# Minibinder variants against an InsJ-like helix-turn-helix protein

A tryptophan next to the target's C-terminus offers its broad indole ring at one end of a long binding site. The target is the insertion element IS150 protein InsJ-like helix-turn-helix domain-containing protein from Bacillota, and the binder is a two-helix minibinder of 73 residues. All structures and outcomes here are predictions, untested by experiment.

Target sequence: MTKGRKITFEERVEIVQYCIAHDHNYAKTAEKYQVSYQQARSYTIKYESGGVEALRDNRGKRKNPDEMDEVEKLRAEVKILRAEKERAEMEVSFLKKLEEIERRWD

Starting binder: GPLTAEELEAEMQELRDWIARKERMLAGSAANFAEHGVVPSEGSKRSRRRTEGLIALARRLIRRAQRRLRALQ

Predicted structure:
Amino acid sequence: MTKGRKITFEERVEIVQYCIAHDHNYAKTAEKYQVSYQQARSYTIKYESGGVEALRDNRGKRKNPDEMDEVEKLRAEVKILRAEKERAEMEVSFLKKLEEIERRWD
Amino acid sequence: GPLTAEELEAEMQELRDWIARKERMLAGSAANFAEHGVVPSEGSKRSRRRTEGLIALARRLIRRAQRRLRALQ
Repeated sequence: MTKGRKITFEERVEIVQYCIAHDHNYAKTAEKYQVSYQQARSYTIKYESGGVEALRDNRGKRKNPDEMDEVEKLRAEVKILRAEKERAEMEVSFLKKLEEIERRWD
Repeated sequence: GPLTAEELEAEMQELRDWIARKERMLAGSAANFAEHGVVPSEGSKRSRRRTEGLIALARRLIRRAQRRLRALQ
């Protein structure tokens, strides 16, 4: 059974990264990571509202909030931001290609 | 050489399909924020505005292609 399992912070970051890279396709994301559709959607909305911090279960669960915790957060932020940048660049590249083709329509 | 009317129609349809996908994504995202009782971050707002700008560009390209298609008829 794939629903209801414990999902780590690292997996939540990967779920969000994938979902953003695939046009918020929650069904595809849920299948790949073996989570529910609502979980994939919820994690992505949490990130898009409150950033990487919103993906943590509970800040109190981290018994040692130190430099490693901050480094872990920054690494997660970089992963997701790279996915967002890549998605935006692909969209611009696609439209530039079509604009070039349209210019040749004459 | 120049594109045929059929090729031009196919390219316009590809742009329409792309627009439909993005508009569904934007509408679904807005509904999700409302359902969860949260507001999007500034980064998410910028991303949405960027996608909206790309949709506007794609629509402009479709209008130009439609004018040229009519000129071929």

From Trp105, the site runs back along a hydrophobic stripe formed by target Ile101, Leu98, Leu95 and Phe94. Its other end is a more polar patch around target Tyr26, Arg41, Ile45, Glu48 and Ser49. Each variant is made from the current lead and compared with it, beginning with the starting binder.

## The Trp105 end and its flanking helix

R64K, in the binder's second helix, leaves computed binding about level. Arg64 lies against target Glu102 and forms a salt bridge with it. Lysine does the same and also pairs with target Asp106. Either positive side chain appears to suit this acidic spot, and the starting binder remains the current lead.

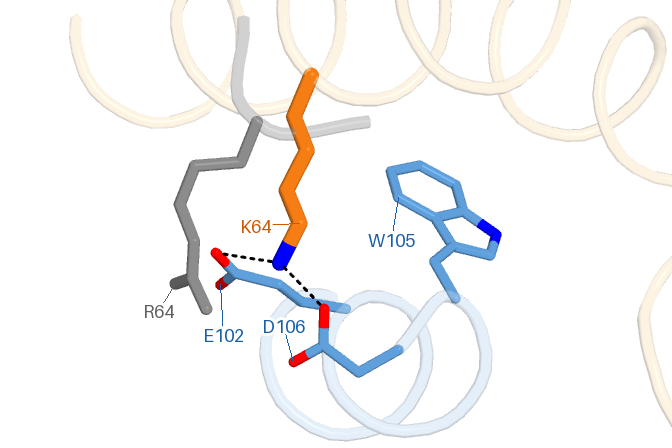
R64K beside target Glu102, Trp105 and Asp106, with the old side chain in gray, the new one in orange and target residues in blue. Only one of the repeated predictions is pictured each time, with dashes for its possible hydrogen bonds; the discussion ignores those that don't recur across predictions.

With E11F and E35Q together in the first helix, computed binding goes up. Glu11 rests against target Ile101, whereas Phe11 reaches Leu98 and Trp105. Binder position 35 trades its salt bridge with target Arg41 for a hydrogen bond. An aromatic ring plausibly suits the hydrophobic stripe better than a carboxylate, although this variant does not separate the two substitutions. Both are carried forward.

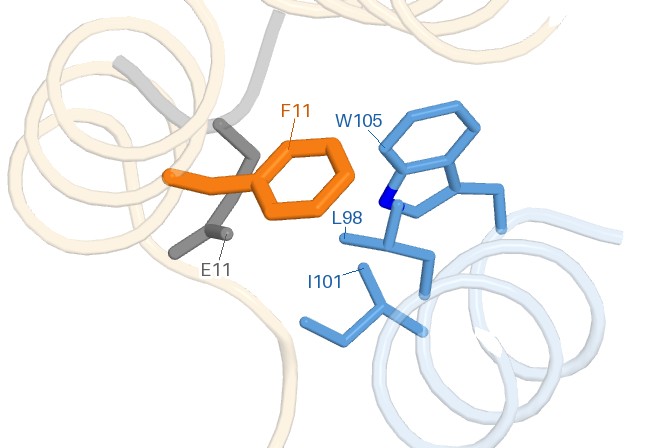
E11F with target Leu98, Ile101 and Trp105.

L61T, in the second helix, sends computed binding down. Leu61 sits against target Leu98, and the threonine variant yields no reliable model of the complex. A shorter, polar, β-branched side chain probably covers the stripe less well and is less comfortable in a helix. Leu61 stays.

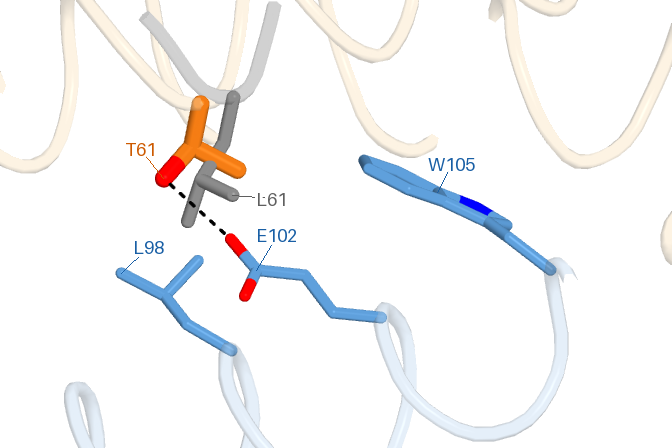
L61T with target Leu98, Glu102 and Trp105.

## The Arg41 patch and the surface around Phe94

The next variant combines Q35E in the first helix with V38I in the connecting loop, and computed binding falls sharply. In the current lead, Gln35 hydrogen-bonds to target Arg41 and Val38 touches target Ser49. The variant cannot be placed with confidence, so its contacts offer no explanation. Isoleucine may crowd the loop, but this pair alone does not assign the loss. Neither substitution is kept.

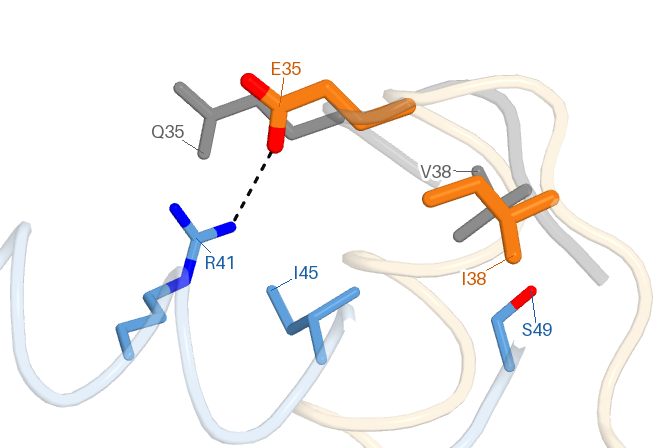
V38I and Q35E with target Arg41, Ile45 and Ser49.

Computed binding also goes far down with W18F, midway along the first helix. Trp18 packs against target Phe94, while the phenylalanine variant has no dependable bound arrangement. Being aromatic is apparently not enough at this position, and the larger surface of the indole may be what counts. The current lead keeps Trp18.

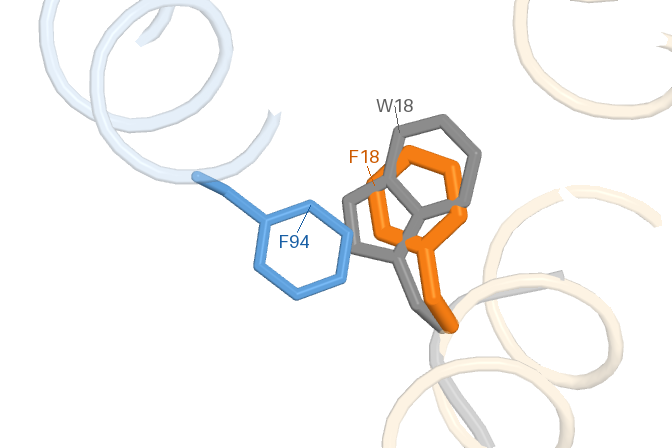
W18F next to target Phe94.

S29G, further along the same helix, brings a large drop in computed binding. Ser29 only grazes target His24, Tyr26 and Glu48, and the glycine variant gives no trustworthy pose, so contacts do not account for the result. One possibility is that flexible glycine loosens the helix that presents the neighbouring interface residues. Ser29 is retained.

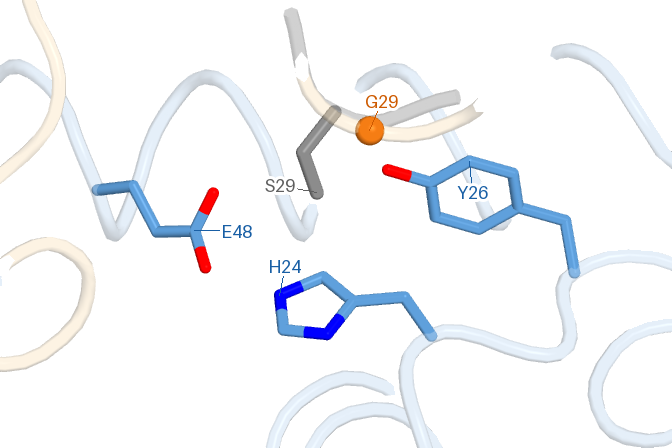
S29G with target His24, Tyr26 and Glu48.

When W18M is paired with Q35D, computed binding goes down steeply. The substitutions replace the binder's indole on target Phe94 and its amide at target Arg41, and the resulting complex is too uncertain to read. Methionine lacks a flat ring and aspartate has less reach than glutamine, so either could contribute. The current lead is unchanged.

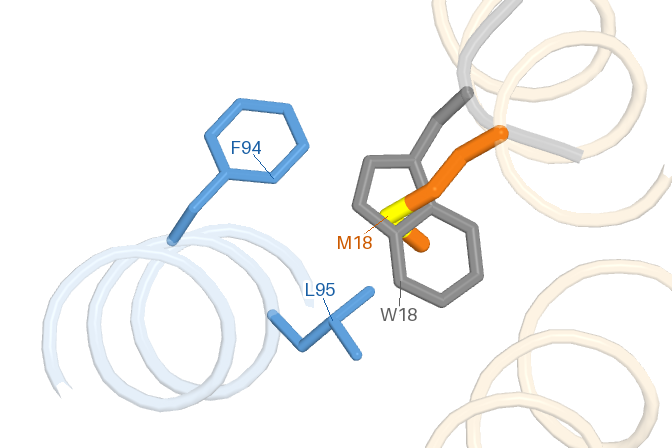
W18M with target Phe94 and Leu95.

A variant carrying W18F and N32L likewise takes computed binding far down. Asn32, late in the first helix, hydrogen-bonds to target Tyr26 and Arg41 and lies against Arg41 and Ile45. No reliable pose shows what leucine does instead. Since W18F causes a large drop alone, the result says little about N32L. Both are set aside.

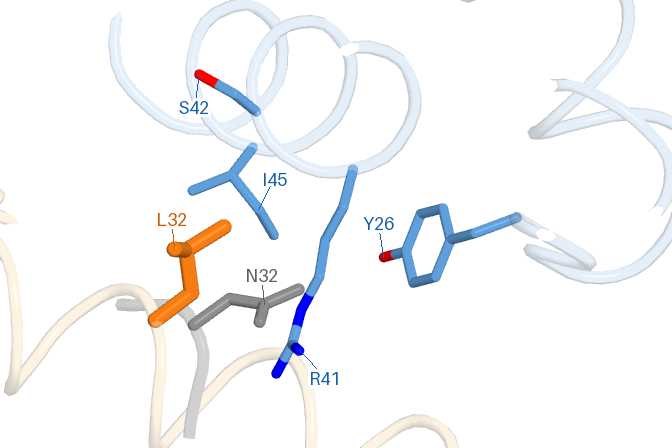
N32L with target Tyr26, Arg41, Ser42 and Ile45.

## The binder's N-terminal region and the hydrophobic stripe

L8K and E14V, both in the first helix, move computed binding up. Like leucine, Lys8 lies on target Trp105, and it adds a salt bridge to Asp106. Glu14 has no consistent partner in the current lead, whereas Val14 meets target Phe94 and Leu98, plausibly extending the hydrophobic cover. Elsewhere, binder Leu69 gains contact with Trp105 and binder Met25 loses touch with target Asp23. The two substitutions enter the current lead together, their separate effects unresolved.

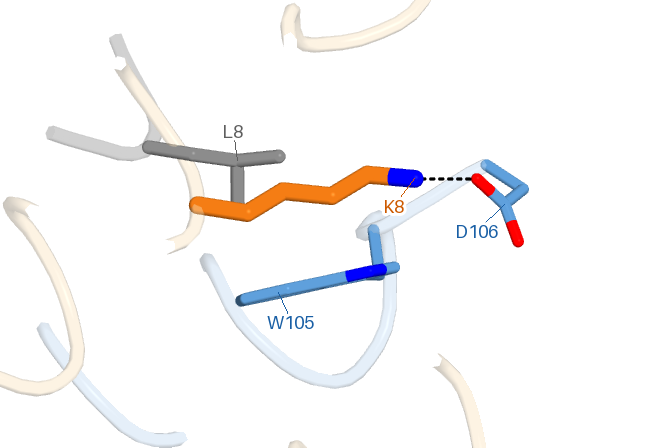
L8K with target Trp105 and Asp106.

With L3P, in the binder's N-terminal loop, computed binding rises again. Leucine and proline both rest on target Trp105, while binder Ala65 and Leu69 lose their contacts with that ring, so the contacts do not explain the gain. Proline may stiffen the loop in a useful shape. Pro3 is carried forward.

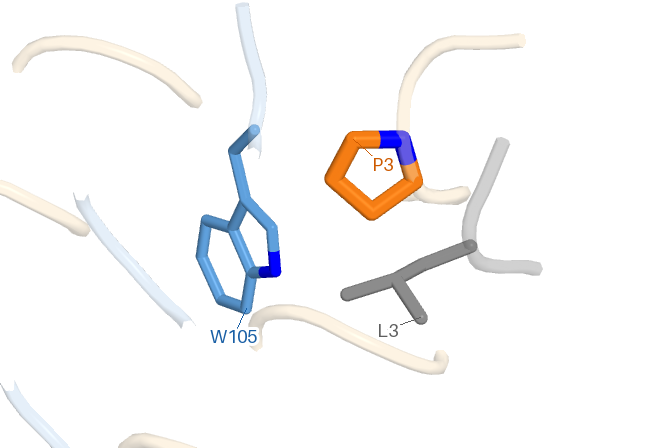
L3P beside target Trp105.

Combining E7R in the first helix with L61V in the second drives computed binding far down. Arg7 settles on target Trp105, which Glu7 hardly reaches. Leu61 spans target Leu98 and Glu99, but Val61 keeps only Glu99. Binder Val14 also loses Phe94, and Arg64 no longer packs against Glu102. New contacts from binder Lys8, Leu54 and Ala58 to target Asp106, Glu91 and Leu95, respectively, do not compensate. The result echoes L61T and suggests that short, β-branched residues fit position 61 poorly, though E7R may share the blame. Neither is adopted.

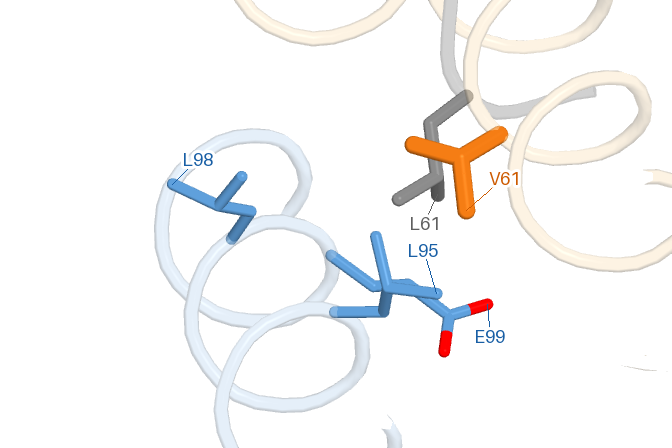
L61V with target Leu95, Leu98 and Glu99.

## The first helix at both ends of the site

K8L with F33H produces no appreciable change in computed binding. Binder position 8 touches target Trp105 with either side chain. Phe33 spreads over target Ile45, Glu48 and Ser49, while His33 contacts only Glu48, adding a hydrogen bond to it. The substitutions could each be neutral or could cancel out. The current lead stays as it is.

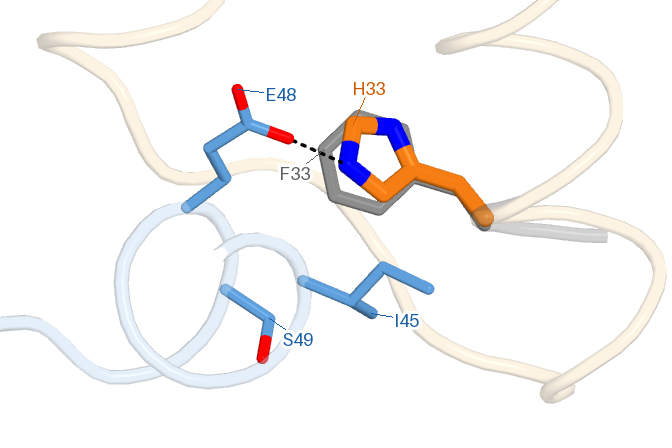
F33H with target Ile45, Glu48 and Ser49.

For E7F together with F11R, computed binding goes down by a wide margin. Phe7 gains packing on target Trp105. However, Phe11 contacts target Leu98, Ile101, Glu102 and Trp105, and Arg11 retains only Leu98. Binder Arg64 also loses both its packing and its salt bridge with Glu102. A likely reading is that a ring at position 7 cannot replace one seated in the stripe at position 11. The variant is dropped.

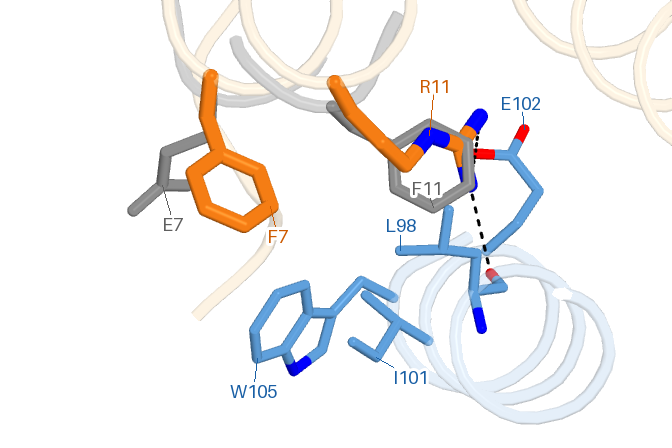
F11R and E7F with target Leu98, Ile101, Glu102 and Trp105.

Q35E on its own holds computed binding roughly steady. The hydrogen bond to target Arg41 becomes a salt bridge with no evident benefit, and Gln35 is kept. Although the backgrounds differ, this points toward V38I as the source of the earlier loss alongside Q35E, and toward E11F as the source of the gain alongside E35Q.

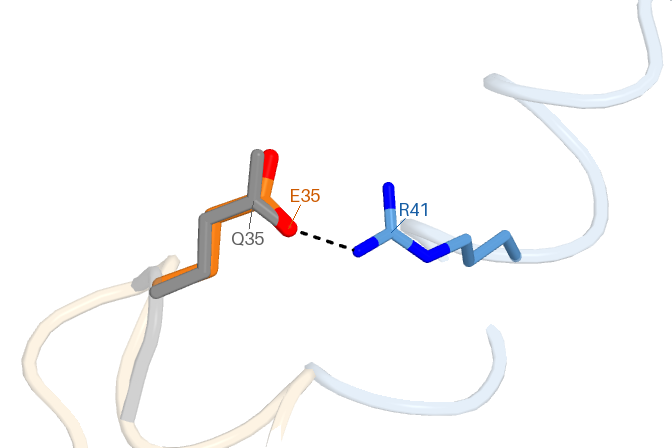
Q35E facing target Arg41.

K8L on its own takes computed binding up, and the starting leucine returns to the current lead. Both side chains lie on target Trp105, so the contacts do not distinguish them, but a fully nonpolar residue may suit the indole better. The comparison implies that F33H offsets this benefit when the two are combined. It also suggests that E14V drives the gain it shares with L8K.

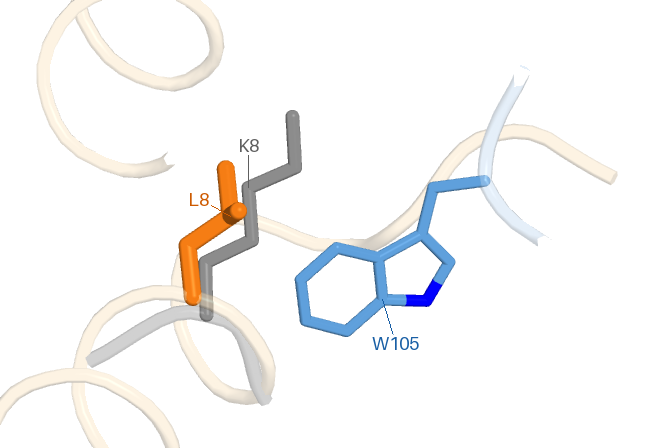
K8L against target Trp105.

With N32L alone, computed binding stays about the same. Asn32 hydrogen-bonds to target Arg41 and lies against Arg41 and Ile45. Leu32 gives up the hydrogen bond but keeps that packing and extends it to target Tyr26, apparently an even exchange. Asn32 remains in the current lead.

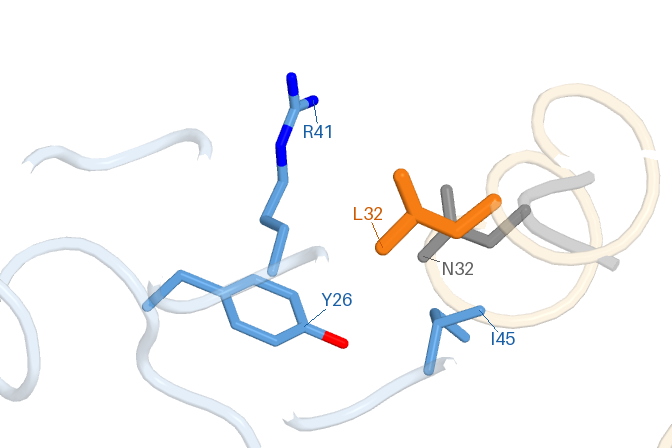
N32L with target Tyr26, Arg41 and Ile45.

## The whole interface

The best design overall is the variant made with K8L alone. It differs from the start by L3P, E11F, E14V and E35Q, its computed binding is far higher, and its interface is predicted with confidence.

Final binder: GPPTAEELEAFMQVLRDWIARKERMLAGSAANFAQHGVVPSEGSKRSRRRTEGLIALARRLIRRAQRRLRALQ

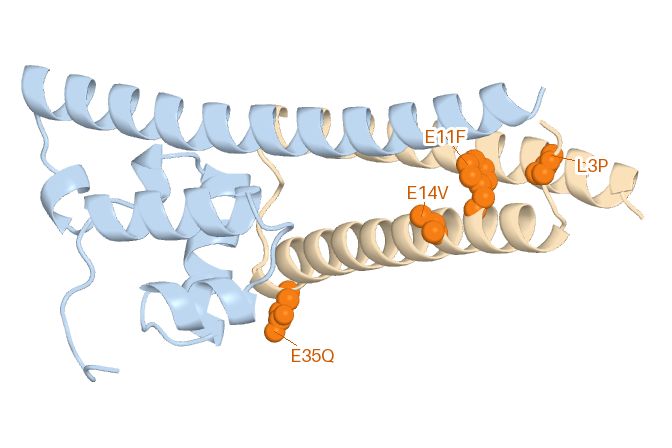
The final complex, with the target in pale blue, the binder in pale orange and the side chains that differ from the start as orange spheres.

The predictions favor continuous nonpolar cover of the target from Phe94 to Trp105. On the binder, that means proline at position 3 and leucine at 8 against Trp105, phenylalanine at 11 between Leu98 and Trp105, and probably a small hydrophobic residue at 14. It also means a full tryptophan at 18 beside Phe94 and leucine at 61 on Leu98, with binder Leu15, Leu54 and Leu57, none of them varied, completing the surface.

Around the stripe, the models pair positive binder side chains with target acids: Lys22 with Asp23 and Glu91, arginine or lysine at 64 with Glu102, and Arg68 with Glu102 and Asp106. The area near target Arg41 is more permissive, accepting asparagine or leucine at binder position 32 and glutamine or glutamate at 35, while phenylalanine appears preferable to histidine at 33.

The predictions argue against shrinking Trp18, putting glycine at position 29 or shortening Leu61. Less directly, they also disfavor a charge at position 11 and isoleucine at 38. An added salt bridge alone does not raise computed binding in these variants, whereas every gain includes a nonpolar side chain placed on the stripe or on Trp105.